Designing a minibinder against a 4a-hydroxytetrahydrobiopterin dehydratase

The chemical problem at this site was to cover greasy side chains and satisfy polar groups lying right beside them. A helix and a neighbouring strand presented aromatic and aliphatic residues among lysines, carboxylates and exposed backbone, and burying a polar group without a partner generally costs energy. The target was 4a-hydroxytetrahydrobiopterin dehydratase from a Candidatus Saccharibacteria bacterium, and the binder was a helical protein of 91 residues.

Target sequence: MSQTPIRSKIGIITRVWNEENNKLVREFTFADFKSALKFVNKLGDIAENMNHHPDIELSWGKVRISLTTHSSNGITENDRKLANKIDEIIN

Starting binder sequence: SMSFSEFLRELEKKRPYLKIVFELEMMKEFVKNAKKEKGEVTLDDLADRLLKIFSEVGIPIPEDQKEGMKEFLKEKFKEAMEEVKKEEAAQ

Co-folded model of the target and the binder:
């Protein structure tokens, strides 16, 4: 299976979603805080539409996203679907 | 006045899946970037700048909480501004 292409416009710390401690994790970087916050707002709309909520750590120019299903104590298909939709924001 | 945790809870009410992490190093980067743009900045300038960013990206701040949020942000920027000044003096 090929890896998801890296989107280079803003700078991305990781190339793909990594599995860490039963979570899918990815970090994104941005030129400034406003750009990072805009991305988080778009992500928020997707999460609300799916009724599946990620953990989002927003700092200056960086967004760290962790996906897991707490009721299952691990990664489920809903987490993978959300990860794919998040990647579509970036392309 | 509004505490940092009260501020986060208000943002989380609008975006319940979003956890924003405001750390000292992130606040320092905010100060540094504001100074690059404006030269000297006050605590008022920094707090207003951050509140404006939330408004611009579509995260509403309740009107009856804006003064408390501004005072809270000014307190958080105090430590960051002192550390930036120390770093500049040590060059």
């Amino acid at each position: 299976m090929s890896q998801t292409p890296i989107r280079s416009k803003i700078g991305i710390i990781t190339r793909v979603w990594n599995e860490e401690n039963n979570k899918l994790v990815r970090e994104f970087t941005f030129a400034d805080f406003k750009s990072a916050l805009k991305f988080v707002n778009k992500l928020g709309d997707i999460a609300e539409n799916m009724n599946h909520h990620p953990d989002i750590e927003l700092s200056w120019g960086k967004v760290r996203i962790s996906l897991t299903t707490h009721s299952s104590n691990g990664i489920t298909e809903n987490d993978r679907k959300l990860a794919n939709k998040i990647d579509e924001i970036i392309n | 006045s509004m505490s940092f945790s009260e501020f986060l809870r208000e943002l989380e009410k609008k975006r319940p899946y979003l956890k924003i992490v405001f750390e000292l190093e992130m606040m320092k980067e905010f100060v540094k970037n504001a100074k690059k743009e404006k030269g000297e900045v006050t605590l008022d300038d920094l707090a207003d700048r951050l509140l404006k960013i939330f408004s611009e990206v579509g995260i509403p701040i309740p009107e009856d909480q804006k003064e408390g949020m501004k005072e809270f942000l000014k307190e958080k920027f105090k430590e960051a501004m002192e550390e930036v000044k120390k770093e500049e003096a040590a060059q």

All structures and binding changes described here were computed by a model, and none was observed in an experiment.

The site included the target's helical residues F33, K34, L37, K38, V40, N41 and G44, the strand from I56 to S59, and W60 in a loop. Initially, the binder's second helix lay by the strand, its third met W60, and its fourth rested against the target's helix. Substitutions always refer to the binder, and each design was built from and compared with the best so far, the incumbent.

1. Y17Q+F54M ranked worse than the starting design. In the binder's second helix, Y17 had packed against the target's G44 and H53 and hydrogen-bonded to the G44 backbone, while F54 in the fourth helix had rested on target L37. Exchanging two rings for flexible chains may have removed useful packing surface, but the variant could not be placed reliably, so its contacts were unknown.

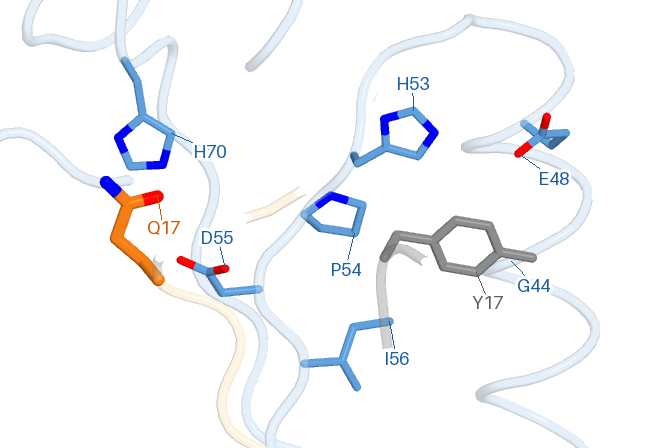
Y17Q laid onto the earlier pose near target G44, H53 and I56, with the old side chain gray, the new one orange and target residues blue. Dashes in these pictures mark polar contacts in a single prediction; the text counts only contacts that most of the models share.

2. V21Y+E56K was predicted to bind far worse. Binder V21, in the second helix, had touched target E57 and shared a backbone hydrogen bond with L58. Binder E56, in the fourth, had formed a salt bridge with target K34. No dependable pose emerged, leaving a crowded tyrosine and repulsion between lysines as possible explanations.

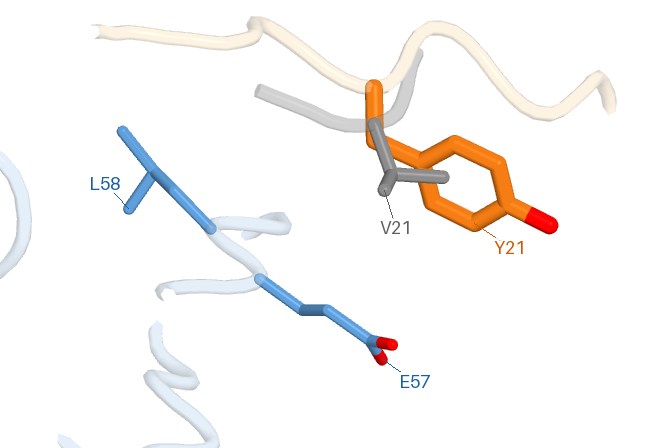
V21Y laid onto the earlier pose beside target E57 and L58.

3. For L18E+E56K, the predicted effect was strongly negative. The binder's L18, in the second helix, had lain against the target's V40 and I56, a nonpolar setting ill suited to a carboxylate. The pose was again uncertain, and with the charge also reversed opposite target K34, neither substitution could be blamed alone.

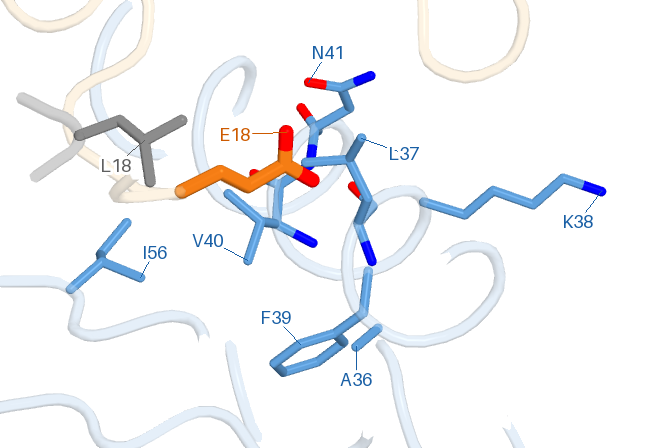
L18E laid onto the earlier pose near target L37, V40 and I56.

4. K19R+V21I ranked far better and became the incumbent. Both positions lay in the second helix, and the binder shifted on the target. K19 had shared a backbone hydrogen bond with target I56, whereas R19 made no consistent contact. I21 gave up valine's contact with target E57 and its backbone bond to L58, packing instead against F33, L37 and L58. Binder Y17 left target H53 to pack on L37 and V40 and hydrogen-bond to N41, while binder L18 lost target I56. Better filling of the hydrophobic patch was a plausible cause, although the two substitutions were never separated.

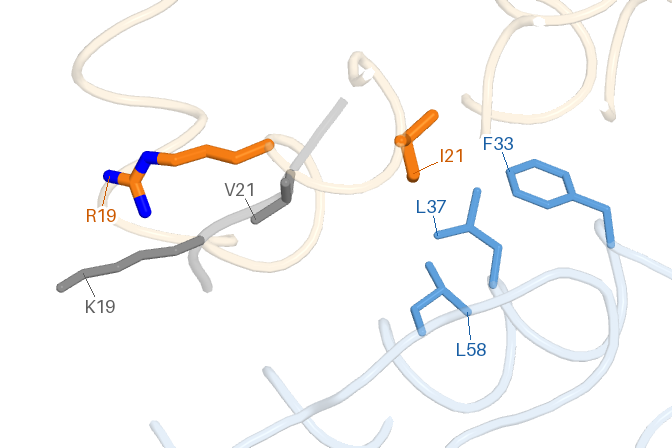
V21I and K19R, with the old binder laid onto the new pose by target F33, L37 and L58.

5. With I20Q alone, the design was expected to be a stronger binder, and it became the incumbent. Isoleucine at this second-helix position had simply packed on target L58. Glutamine hydrogen-bonded to the backbone of the target's I56 and L58 and packed against E57. An amide can both donate and accept hydrogen bonds, which probably made it a better partner than a hydrocarbon for the exposed edge of a strand.

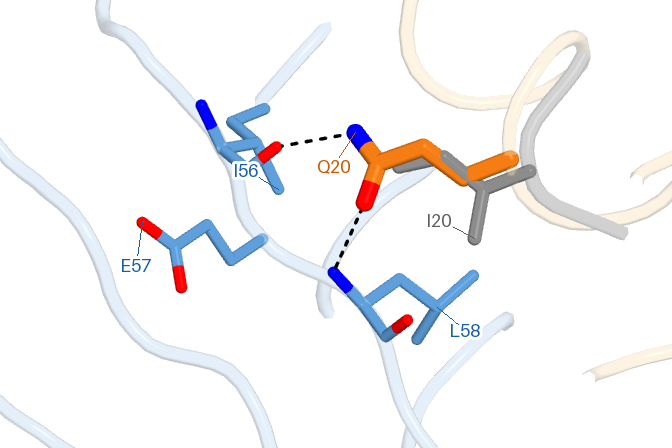
I20Q beside the target's I56, E57 and L58.

6. M26N+I59V was predicted to be very harmful. In the third helix, binder M26 had reached the target's F33, L58 and S59. Asparagine kept S59 and hydrogen-bonded to the L58 backbone, but no longer reached F33. In a binder loop, I59 had packed on target L37, whereas valine only grazed N41. Binder I53 also lost target F33, though Y17 gained packing on N41. The new hydrogen bond apparently could not repay the lost hydrophobic cover.

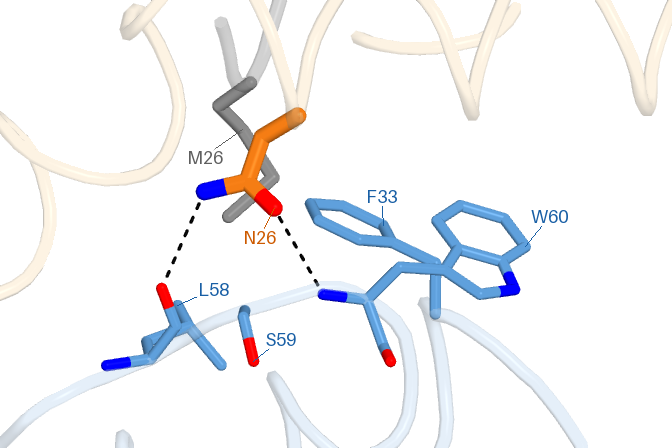
M26N near target F33, L58, S59 and W60.

7. M26F+F30A was expected to be a weaker binder. F26 retained the target's F33 and S59 but traded L58 for W60. One turn along the binder's third helix, F30 had touched both target F33 and W60, and alanine reached only W60. The added ring may have been a poor replacement for the one removed.

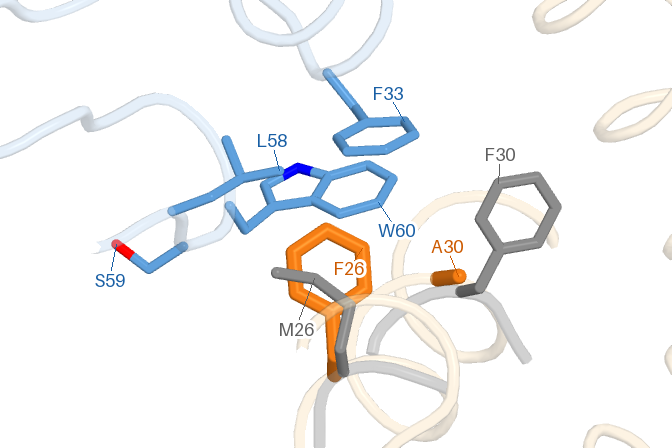
M26F and F30A with target F33, L58, S59 and W60.

8. I53P+G58E ranked far worse. Binder I53 had packed on the target's F33 and K34, and proline kept only K34. In the following loop, G58 had brushed target N41, while glutamate found no lasting partner. The binder's Y17 and I21 also lost target L37, and M26 lost F33. Proline disrupts helices and glycine permits unusual turns, so a distorted backbone could explain such widespread losses.

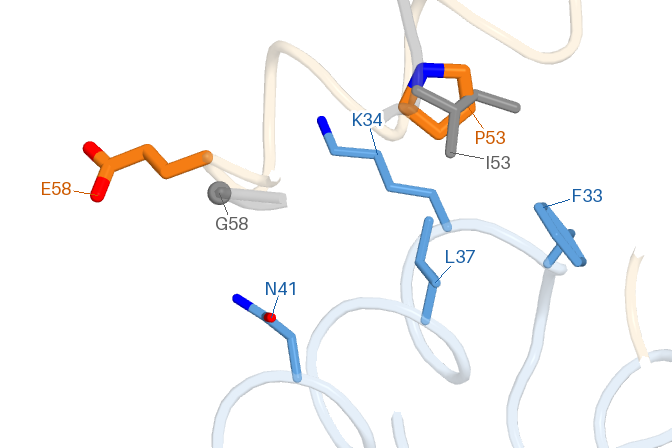
I53P and G58E near target F33, K34, L37 and N41.

9. M26Y was predicted to be harmless, ranking about level with the incumbent, and was not kept. Tyrosine preserved methionine's contacts with the target's F33, L58 and S59 and added W60. Elsewhere, binder Q20 gained packing on target L58, while I21 lost L37. Position 26 could thus accommodate a ring, which suggested that bulk alone had not caused the result in design 7.

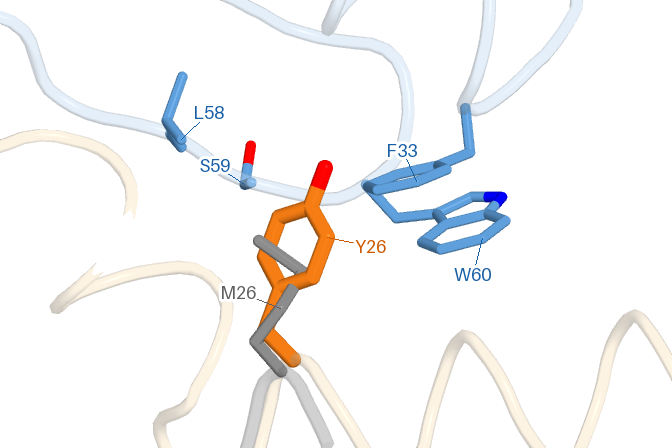
M26Y among target F33, L58, S59 and W60.

10. The predicted effect of E29D+V57I was negative. In the binder's third helix, aspartate still touched target W60, as glutamate had. In the fourth, isoleucine kept valine's packing on the target's L37 and K38 and its backbone hydrogen bond to N41, and added K34. The contacts did not explain the decline.

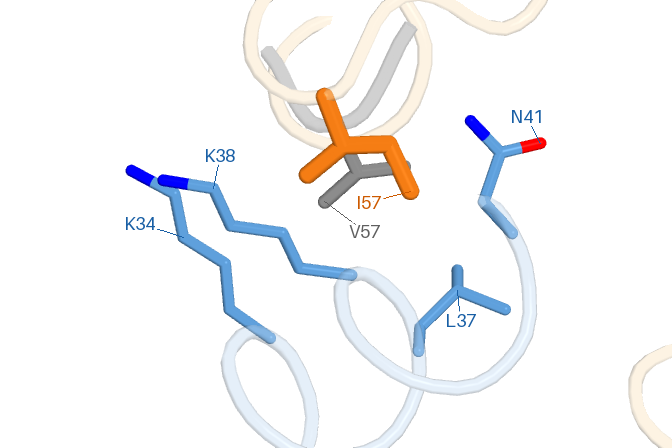
V57I beside target K34, L37, K38 and N41.

11. Y17F+E29L left predicted binding essentially unchanged, so the incumbent stayed. Phenylalanine lost tyrosine's hydrogen bond to target N41 and its contact with I56, but packed on L37, V40 and N41. Leucine, like glutamate, lay against target W60. Unless opposing effects cancelled, neither the hydroxyl at binder position 17 nor the charge at 29 was essential.

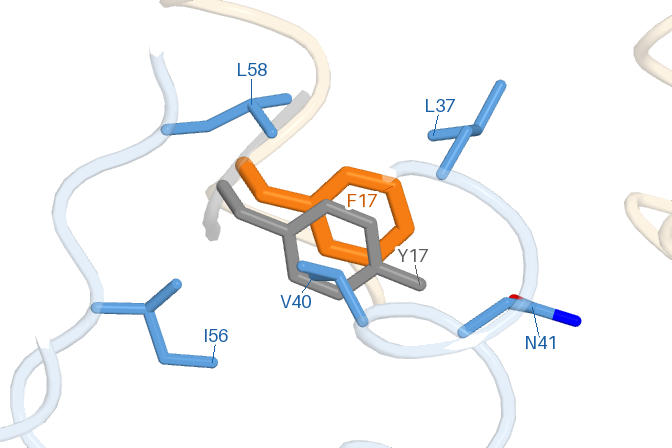
Y17F near target L37, V40, N41 and I56.

12. E29D+E56K was predicted to bind worse. Binder D29 again kept contact with target W60, while K56 replaced the salt bridge to target K34 with two positive charges close together. Repulsion was consistent with all three designs containing E56K, but that substitution was never tested alone, and E29D had also appeared in a design that ranked worse.

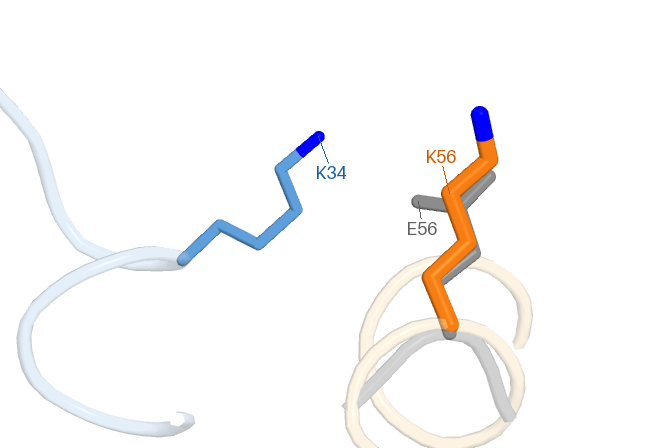
E56K opposite the target's K34.

13. Y17R+Q20E was expected to be a much weaker binder. Binder Y17 had covered the target's L37, V40 and I56 and hydrogen-bonded to N41, and Q20 had bonded to the strand backbone. No trustworthy pose was obtained. Arginine may have brought charge onto a greasy surface, and glutamate, unable to donate hydrogen bonds as glutamine does, may have been repelled by target E57.

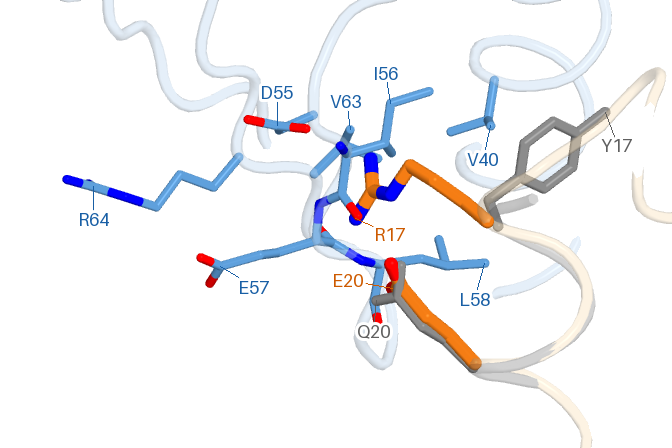
Y17R and Q20E laid onto the earlier pose near target V40, I56, E57 and L58.

14. Y17W+N33H was predicted to be helpful and became the incumbent. Tryptophan gave up tyrosine's hydrogen bond to target N41 but packed against L37, V40, N41 and I56. In the binder's third helix, histidine kept asparagine's packing on target W60 and added a hydrogen bond to it. The broader ring, the new bond or both could have supplied the gain.

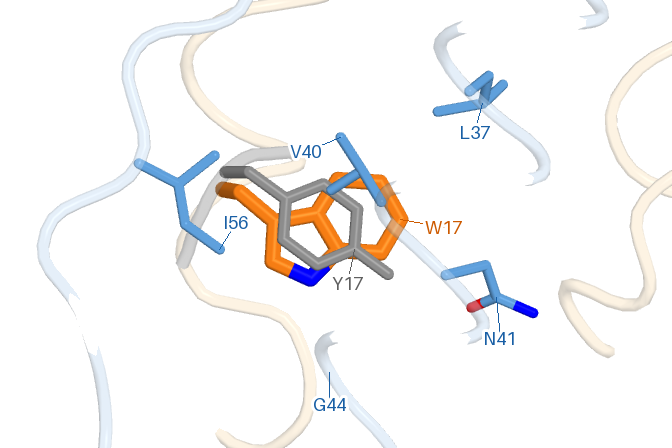
Y17W among target L37, V40, N41, G44 and I56.

15. M26L+E29F ranked worse. Leucine matched methionine's contacts with the target's F33, L58 and S59, and phenylalanine stayed on W60 as glutamate had. However, L50 and I53 in the binder's fourth helix both lost target F33. The altered shapes may have disturbed neighbouring packing even though their own partners were preserved.

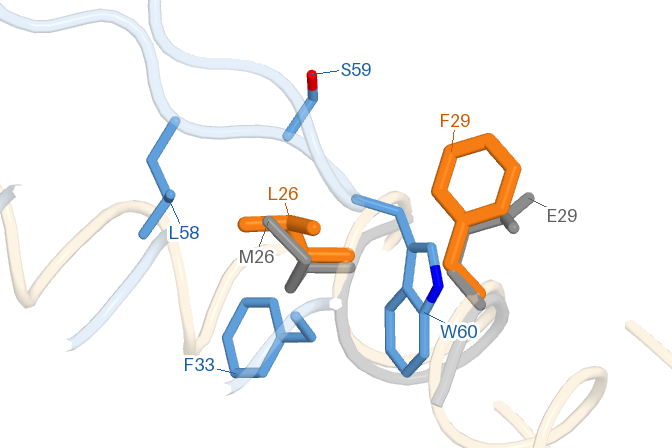
M26L and E29F with target F33, L58, S59 and W60.

16. R15G+M26E had a strongly negative predicted effect. In a binder loop, R15 had hydrogen-bonded to target N41, and glycine made no stable contact. E26 kept target S59 but lost F33 and L58. Binder E29 also lost target W60, although V57 gained K34. As in design 6, a small polar residue at position 26 seemed to leave hydrophobic surface uncovered, though the missing arginine may have contributed.

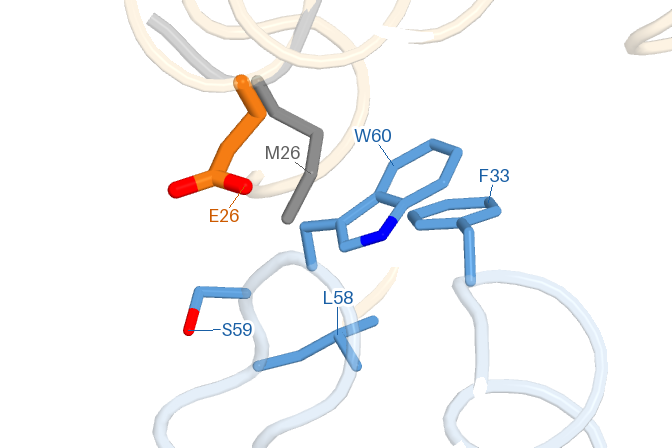
M26E near target F33, L58, S59 and W60.

The best design overall was design 14, which carried Y17W+K19R+I20Q+V21I+N33H. It ranked far better than the start, and its interface was predicted with confidence.

Final binder sequence: SMSFSEFLRELEKKRPWLRQIFELEMMKEFVKHAKKEKGEVTLDDLADRLLKIFSEVGIPIPEDQKEGMKEFLKEKFKEAMEEVKKEEAAQ

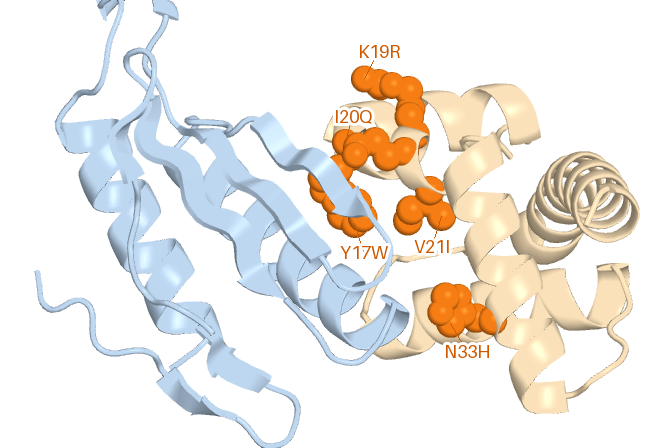
The final complex, with the target pale blue, the binder pale orange and side chains that differ from the start shown as orange spheres.

The predictions favored a binder that covered the target's F33, L37, V40 and L58 with well-fitted hydrophobic side chains. That meant an aromatic ring at binder position 17, isoleucine at 21, and methionine or tyrosine at 26, supported by F30, L50, I53, F54, V57 and I59. Around this core, they favored polar groups with definite partners: binder Q20 for the target's strand backbone, H33 for W60, E56 for K34 and R15 for N41. Among the gains, only that of Q20 was established by a single substitution.

Designs fared worse in the predictions when they put charged or small polar residues on the hydrophobic patch, lysine opposite target K34, aspartate at binder position 29 or proline in the fourth helix, although each of these came paired with another substitution. Added contacts did not reliably improve predicted binding, so the safer choice appeared to be a side chain that suited its partner and preserved its neighbours' packing.